User: The target is a DNA primase/polymerase bifunctional N-terminal domain-containing protein: MNTESDEVNLDEPPPAPEVSAAAEIPDWVPSTGIQLRKAGVQFDAVRVDGDEGRAAADRLARMTGGAPGPVVEEANGNRAVYFLVPVGATSHRVWPPGVTRLASGPGRIAFIPVPALNGRTWPLTWRYRPTGRDHFVHALLLKAALHPEE

The starting nanobody, numbered sequentially along its chain, is: EVQLLESGGGEVQPGGSLRLSCAASGFTFSDYLMSWYRQAPGKQREWVSTINPIGSTAYAESVKGRFTISRDNAKNTLYLQMSSLRAEDTAVYYCAKDNGGGGEIDLDDFDYWGQGTLVTVKP

The two are predicted to dock like this:
């Protein structure tokens, strides 16, 4: 019986079953510049312009312990703030005036600008960076952040 | 009174190139997201490419690397540079204006669409 030769060279332990993907950049984030992403593919968005959008983003961050999900802001023009939410998450909800839903569906296609994490992306920046491929802003928490109690 | 007028279509051999133009009037062109769509005989209208006011672009997978969308805000003109054309690119090409105030295209509101220009890629 051959018990020695097969075990010696084939007993090297397999690599640990880890993948160094724990902090990987999601595939929908461009490597450089700014890219438009079609809503309804990997995410939808809610847009709130100006200081109201920024304040809502920061309230959402406090409500989530500093991890609100991906939020993009625009420095000029309408000074838009884009909250990236799961596909379909804006449907079946009432949103306050001044809030724009960016979702695709029958008869409607919407586009969401997404900057790279680094490099030249002006006028867009991440107010809050993505932390995983599937970690998006929670739509009910966002709605609460847009309607603070009086 | 939005007006969009496509031009530059025609017949071309496979592997050839065409440049489509869309002349826009009746709105502040530089403020709006603009798109190209196409409709082949017997098929539904298909999104091709989009460009927003700051020049960011997106492309359908079937045209990536072959088509380039651009805009000239001084001339109120949207462009589509098409190269490496294939038979499946044969379609009527349409220019479309954002009508939703946030990067949305309403596929059913024809007041925000041009009349189209025909591109034929010969077999």
């Amino acid at each position: 019986m051959n018990t020695e030769s097969d075990e010696v060279n084939l007993d090297e332990p397999p690599p640990a079953p880890e993948v160094s993907a724990a902090a990987e950049i999601p595939d929908w984030v461009p490597s450089t510049g700014i890219q438009l992403r079609k809503a309804g593919v990997q995410f939808d968005a809610v847009r709130v312009d100006g200081d109201e959008g920024r304040a809502a983003a920061d309230r959402l961050a406090r409500m989530t312990g500093g991890a609100p999900g991906p939020v993009v802001e625009e420095a000029n023009g309408n000074r838009a703030v884009y909250f990236l939410v799961p596909v379909g998450a804006t449907s079946h909800r009432v949103w306050p005036p001044g809030v724009t839903r960016l979702a695709s569906g029958p008869g409607r296609i919407a586009f969401i600008p997404v900057p790279a994490l680094n490099g030249r992306t002006w006028p867009l920046t991440w107010r809050y960076r993505p932390t995983g491929r599937d970690h998006f802003v929670h739509a009910l928490l966002l709605k609460a952040a847009l309607h603070p109690e009086e | 009174e939005v007006q969009l007028l496509e031009s530059g279509g025609g017949e071309v051999q496979p592997g050839g190139s065409l440049r489509l133009s869309c002349a826009a009037s009746g709105f502040t062109f530089s403020d709006y997201l603009m798109s190209w769509y196409r409709q082949a005989p017997g098929k539904q209208r298909e999104w091709v490419s989009t460009i927003n006011p700051i020049g960011s672009t997106a492309y359908a997978e079937s045209v990536k690397g072959r088509f380039t969308i651009s805009r000239d805000n001084a001339k109120n003109t949207l462009y589509l540079q098409m190269s490496s054309l294939r038979a499946e690119d044969t379609a009527v090409y349409y220019c479309a204006k954002d009508n939703g105030g946030g990067g949305e295209i309403d596929l059913d509101d024809f007041d925000y669409w041009g009349q189209g220009t025909l591109v034929t890629v010969k077999p």

Reply: Every structure and every change in binding described here is a prediction, not a measurement.

User: What does N52Y, in CDR2, do in the first trial?

Reply: Predicted affinity decreases. In the parent, meaning the best design so far, binder Asn52 rests against target Leu36. The tyrosine variant has no reliable pose, so its contacts are unknown, though the ring may be too large for this spot.

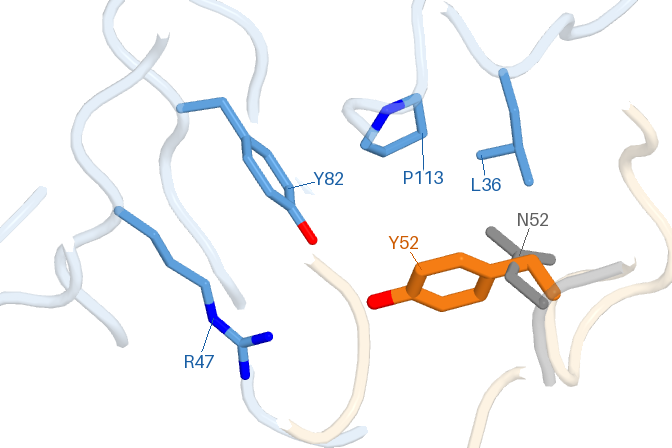
N52Y, laid onto the parent's pose near target Leu36, Arg47, Tyr82 and Pro113, with the old side chain gray, the new one orange and target residues blue. Each close-up shows one of several predicted models, with close polar atoms joined by dashes; some don't hold up in repeat predictions, and the text doesn't count them.

User: And I54A/D106E?

Reply: The pair comes out behind in the prediction. The parent's Ile54, in CDR2, lies against target Pro123 and Leu124, while its Asp106, in CDR3, only grazes target Gly107. The variant cannot be placed with confidence. Lost hydrophobic contact is a plausible cause, but the two mutations are not separated.

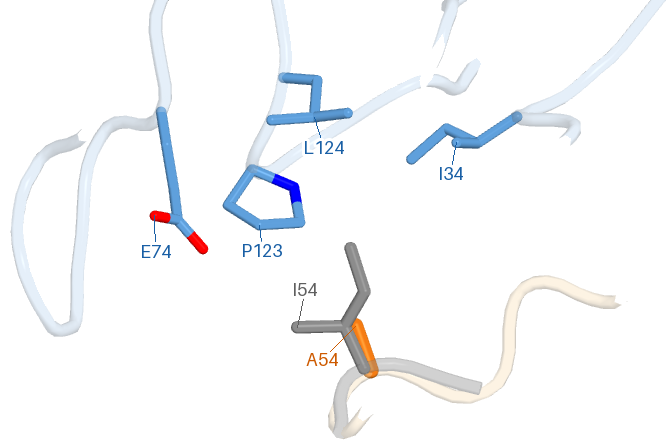
I54A on the parent's pose, with target Ile34, Glu74, Pro123 and Leu124.

User: What about D106G alone?

Reply: The predicted effect is negative. Binder Asp106 has too little contact with target Gly107 to explain that, and the variant gives no dependable pose. Glycine might make CDR3 too flexible.

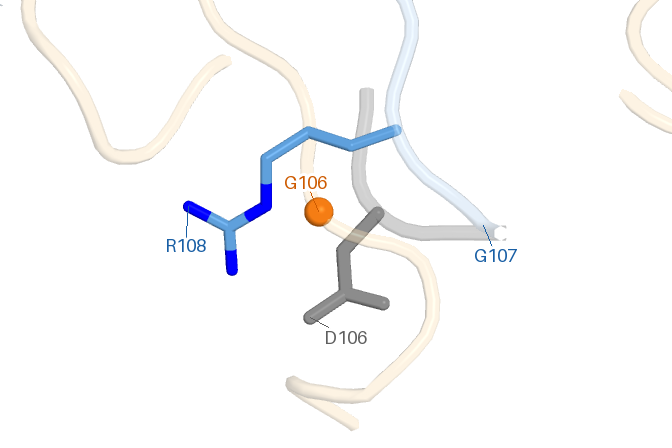
D106G beside target Gly107 and Arg108.

User: How does I54D fare?

Reply: It is predicted to diminish binding. A charge replaces the binder's hydrophobic contact with target Pro123 and Leu124, and no clear binding mode emerges. Aspartate is costly to strip of water, so this nonpolar patch probably suits isoleucine better.

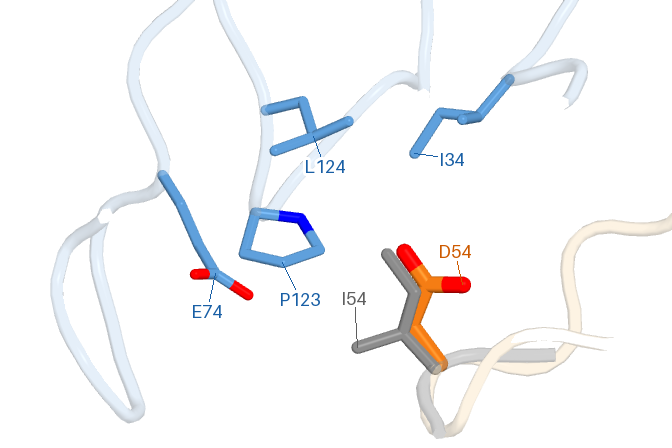
I54D overlaid on the parent's pose, near target Ile34, Glu74, Pro123 and Leu124.

User: What happens with D108G, in CDR3?

Reply: Predicted affinity decreases, so the starting design remains the parent. Binder Asp108 merely brushes target Gly107, and the variant's placement is uncertain. The contacts do not account for this result.

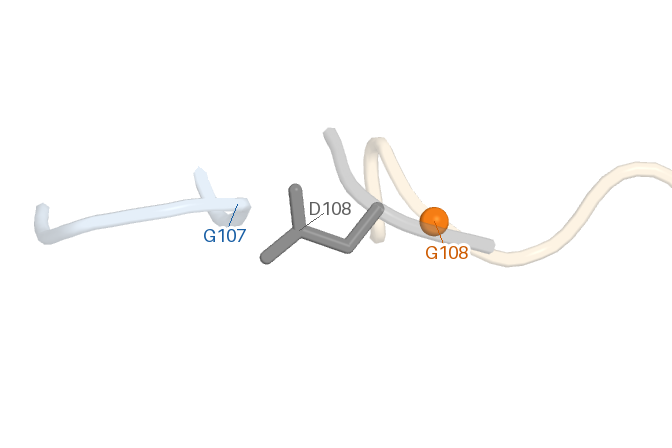
D108G next to target Gly107.

User: And P53Y/G102F, in CDR2 and CDR3?

Reply: This comes out far ahead in the prediction and becomes the parent. Binder Pro53 has no steady target contact, whereas Tyr53 lies against target Glu74 and hydrogen-bonds to it. Binder Gly102 only skims target Arg47, Thr100 and Leu102, whereas Phe102 settles against Thr100. A tyrosine hydroxyl is a natural partner for a carboxylate, but both mutations add contact, so neither can take sole credit.

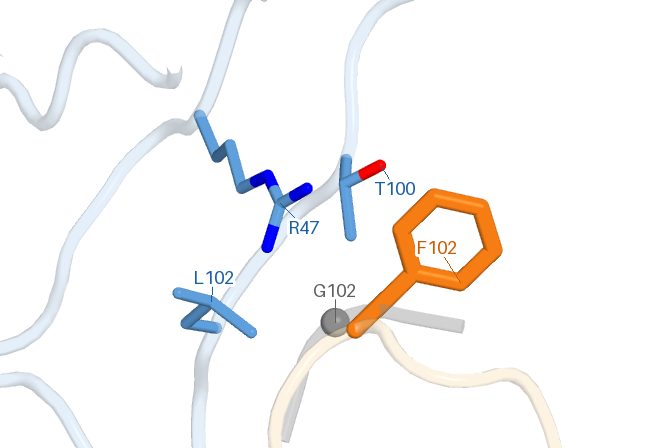
G102F with target Arg47, Thr100 and Leu102.

User: What does L33M, in CDR1, do to that parent?

Reply: Predicted affinity decreases sharply. Binder Leu33 sits against target Phe111, and with methionine there is no trustworthy pose. Both side chains are hydrophobic, which suggests that leucine's branched, less flexible shape matters against this ring.

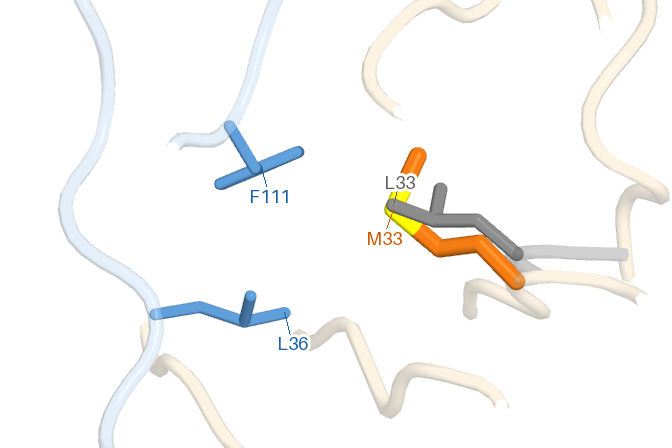
L33M near target Leu36 and Phe111.

User: How about T50I/E104K?

Reply: The predicted effect is strongly negative. In the parent, CDR2's Thr50 contacts target Leu36 and Phe111, while CDR3's Glu104 touches target Ala110 and forms a salt bridge with target Arg108. The variant has no settled pose. Lysine would put like charges together, a likely penalty, although the bulkier isoleucine may contribute.

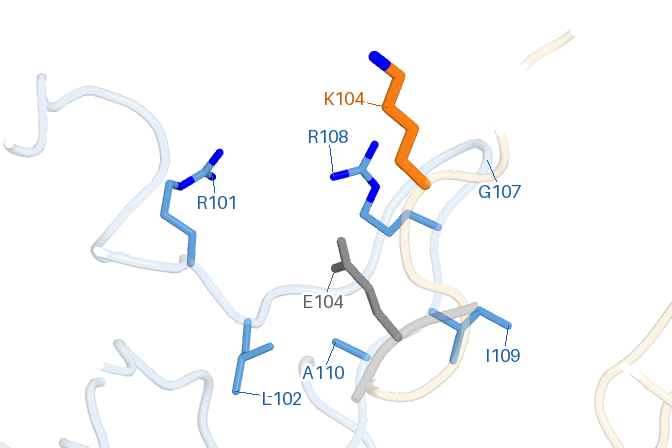
E104K on the parent's pose, with target residues including Arg101, Arg108 and Ala110.

User: What comes of S35D/N52S?

Reply: It falls far behind in the prediction. Binder Ser35, in CDR1, lightly touches target Phe111, and binder Asn52 meets target Leu36. The new contacts cannot be established. Aspartate may bury a charge beside the aromatic ring, serine may be too short to reach Leu36, or both.

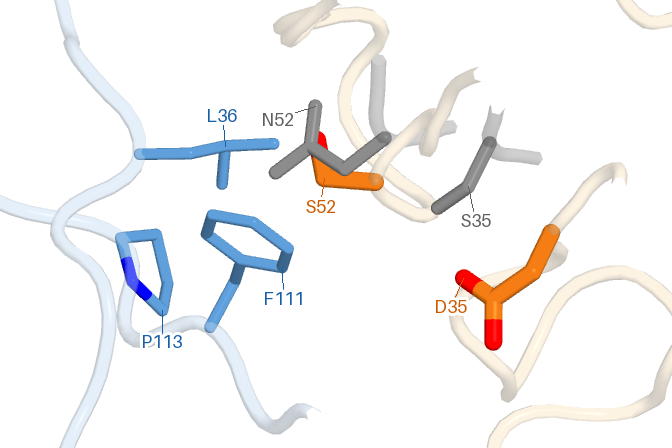
S35D/N52S with target Leu36, Phe111 and Pro113.

User: And T50G/F102L?

Reply: These mutations are predicted to diminish binding greatly. Glycine removes the binder side chain that meets target Leu36 and Phe111, and leucine replaces the ring resting on target Thr100. A gap at position 50 could be responsible, but with two changes and no reliable structure, that remains an inference.

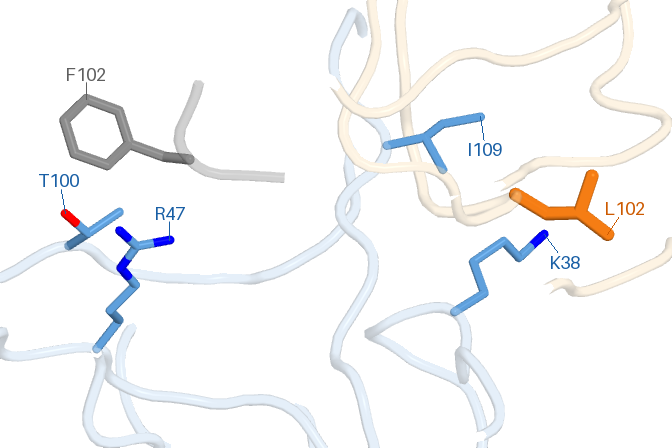
F102L laid onto the parent's pose, with target Lys38, Arg47, Thr100 and Ile109.

User: What about S56T/F102W?

Reply: Predicted affinity decreases by a large margin. The parent's Ser56, in CDR2, contacts target Ile34 and Leu36 and hydrogen-bonds to the Ile34 backbone, while its Phe102 meets target Thr100. Both replacements are larger, so crowding is possible at either site, though the variant's pose is too uncertain to show it.

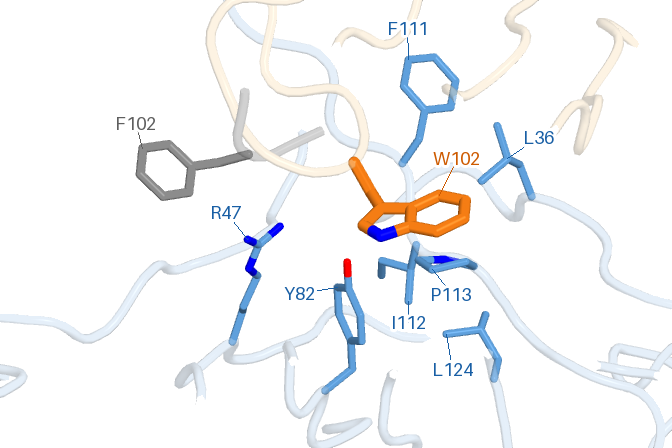
F102W on the parent's pose, with target residues including Arg47, Tyr82, Phe111 and Pro113.

User: How does F102N/E104D, within CDR3, compare?

Reply: It is predicted to boost binding, and both mutations are carried forward. Binder Asn102 contacts target Thr100 as phenylalanine does, so that contact needs no aromatic ring. Binder Asp104 retains glutamate's contacts with target Arg108 and Ala110, including the salt bridge to the arginine. Since the partners are unchanged, they do not explain the gain. The shorter acid may hold the bridge with less freedom, or asparagine may suit the polar threonine better.

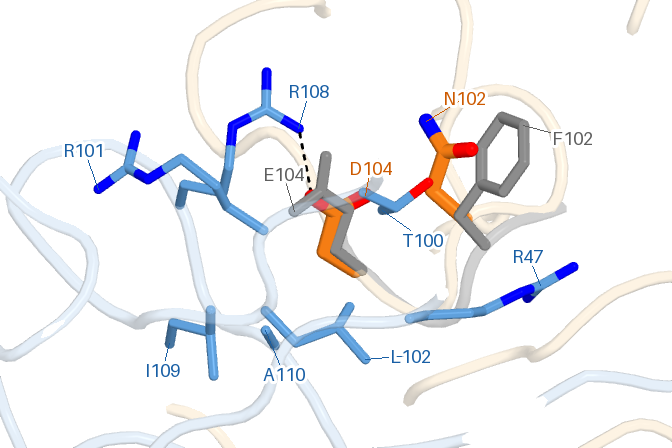
F102N/E104D with target residues including Arg47, Thr100, Arg108 and Ala110.

User: What is the effect of T57W/A58M, in CDR2?

Reply: The predicted effect is negative. Binder Thr57 makes a backbone-to-backbone hydrogen bond with target Leu36, which Trp57 loses, only grazing target Gln35 and Leu36. Binder Ala58 touches Leu36, and Met58 extends to target Arg37, Lys38 and Phe111 as well. The wider contact apparently fails to make up for the disturbed backbone pairing.

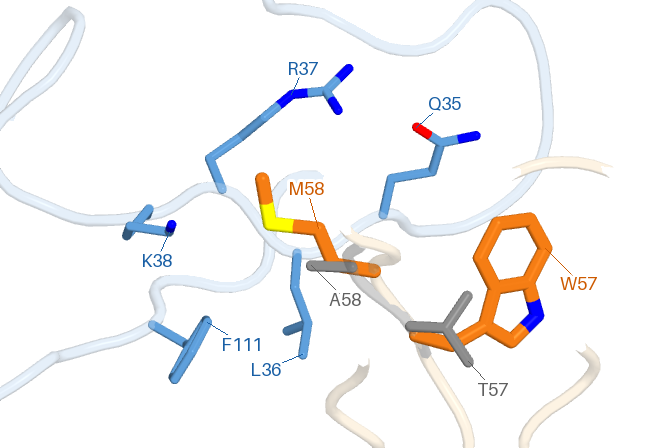
T57W/A58M with target Gln35, Leu36, Arg37, Lys38 and Phe111.

User: And Y53P/I54D?

Reply: That variant comes out far behind in the prediction. Proline removes the binder's hydroxyl partner for target Glu74, and aspartate replaces an isoleucine nestled against target Ile34, Pro123 and Leu124. No convincing pose results. I54D is already unfavorable alone in the starting design, so this trial cannot tell us how much Tyr53 is worth.

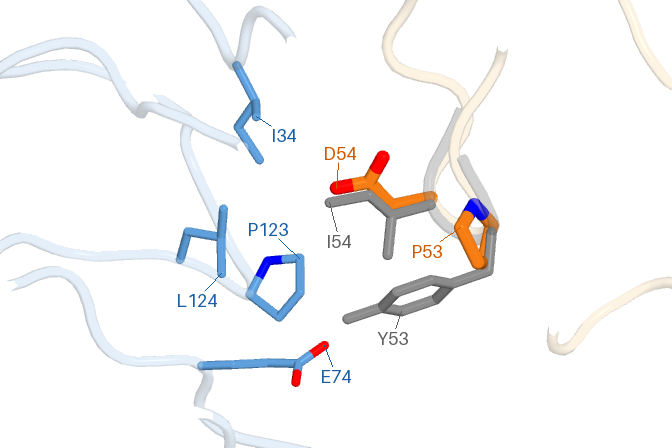
Y53P/I54D overlaid on the parent's pose, near target Ile34, Glu74, Pro123 and Leu124.

User: What does I105S do in CDR3?

Reply: Predicted affinity decreases steeply. Binder Ile105 pairs with target Ile109 through a backbone hydrogen bond, which serine could also make in principle, yet the variant cannot be placed reliably. Perhaps the beta-branched isoleucine helps hold the loop in the extended shape that pairing requires.

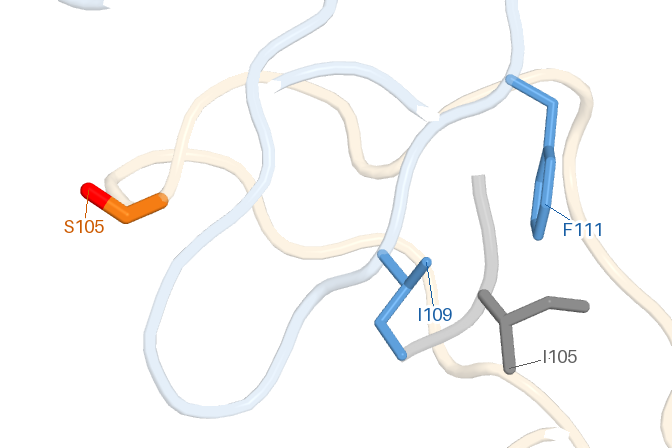
I105S on the parent's pose, beside target Ile109 and Phe111.

User: How about S56D/N99D?

Reply: The predicted effect is large and negative. Binder Ser56 lies against target Ile34 and Leu36, and binder Asn99, in CDR3, hardly reaches target Arg108. The variant's contacts are unresolved. An acid near arginine might seem helpful, but any benefit could be outweighed by placing the other acid against two hydrophobic side chains.

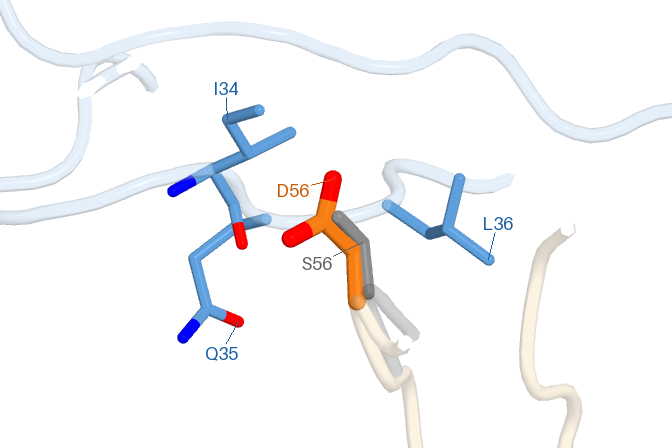
S56D laid onto the parent's pose, with target Ile34, Gln35 and Leu36.

User: What happens with N52H/G103V?

Reply: It comes out behind in the prediction, and the pose shifts. Binder His52 keeps asparagine's contact with target Leu36 and adds Pro113. In CDR3, Gly103's backbone hydrogen bond to target Phe111 gives way to one between Val103 and target Arg101, with the valine resting on Arg101 and Ala103.

Elsewhere, binder Tyr53 and the backbone of binder Asp31 gain hydrogen bonds to target Asn78, and binder Trp47 reaches target Ile109. However, binder Leu33, Tyr37 and Thr50 lose their respective contacts with target Phe111, Ile109 and Leu36. The new interactions seem a poor trade for that packing, and either mutation could drive the shift.

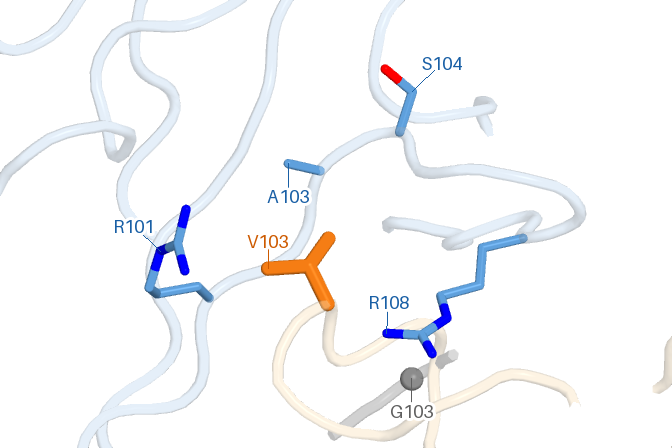
G103V, with the old binder laid onto the new pose, near target Arg101, Ala103, Ser104 and Arg108.

User: And S56A?

Reply: Predicted affinity increases, and the mutation is kept. Binder Ala56 touches target Ile34 and Leu36, just as serine does. Dropping the hydroxyl probably gives a better match to these nonpolar neighbors without adding bulk. That fits the setbacks with threonine and aspartate here, although each of those comes with a second mutation.

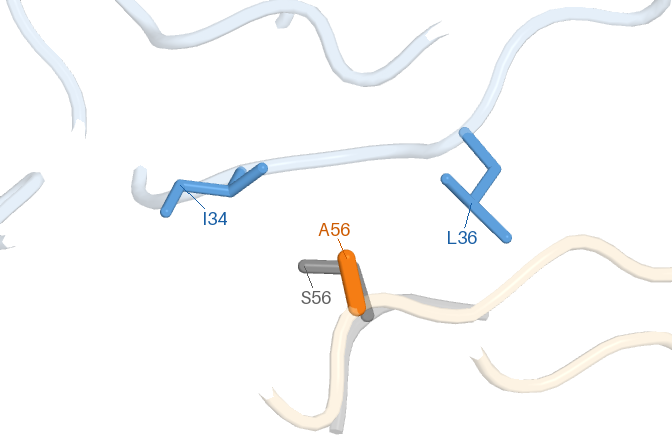
S56A against target Ile34 and Leu36.

User: Which design ranks best overall?

Reply: The one carrying P53Y/S56A/G102N/E104D, which comes out far ahead of the start in the prediction and has a confidently modelled interface. Its sequence is: EVQLLESGGGEVQPGGSLRLSCAASGFTFSDYLMSWYRQAPGKQREWVSTINYIGATAYAESVKGRFTISRDNAKNTLYLQMSSLRAEDTAVYYCAKDNGGNGDIDLDDFDYWGQGTLVTVKP

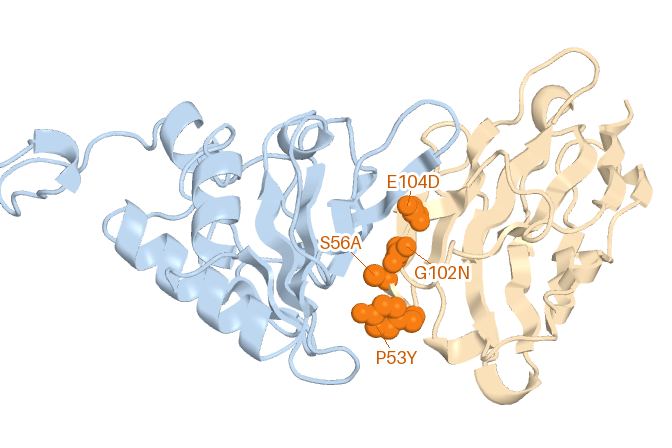
The whole final complex, with the target pale blue, the binder pale orange and the side chains that differ from the start as orange spheres.

User: What does this target want from a binder?

Reply: The predictions favor close, largely hydrophobic packing on the target's strands. Binder Leu33, Thr50 and framework Trp47 meet target Phe111, while binder Leu107 and framework Tyr37 cover target Ile109. Binder Thr50, Asn52, Ala56 and Ala58 gather around target Leu36, with a small nonpolar side chain preferred at 56. Position 54 appears to need a substantial hydrophobic side chain against target Ile34, Pro123 and Leu124.

They also favor preserving the backbone hydrogen bonds from binder Thr57, Gly103, Ile105 and Leu107 to target Leu36, Phe111, Ile109 and Gly107, respectively. Polar side chains complete the interface: binder Tyr53 hydrogen-bonds to target Glu74, binder Asn102 rests on target Thr100, and binder Asp104 and Asp106 form salt bridges with target Arg108. The preferences at 53, 102 and 104 rest on paired mutations.

Single mutations argue against methionine at binder position 33, tyrosine at 52, aspartate at 54, serine at 105 and glycine at 106 or 108. Less directly, the paired ones warn against a positive charge at 104, acids at 35 or 56, and extra bulk from 56 to 58. Added contacts are not predicted to help where they come at the cost of the existing packing or backbone pairing.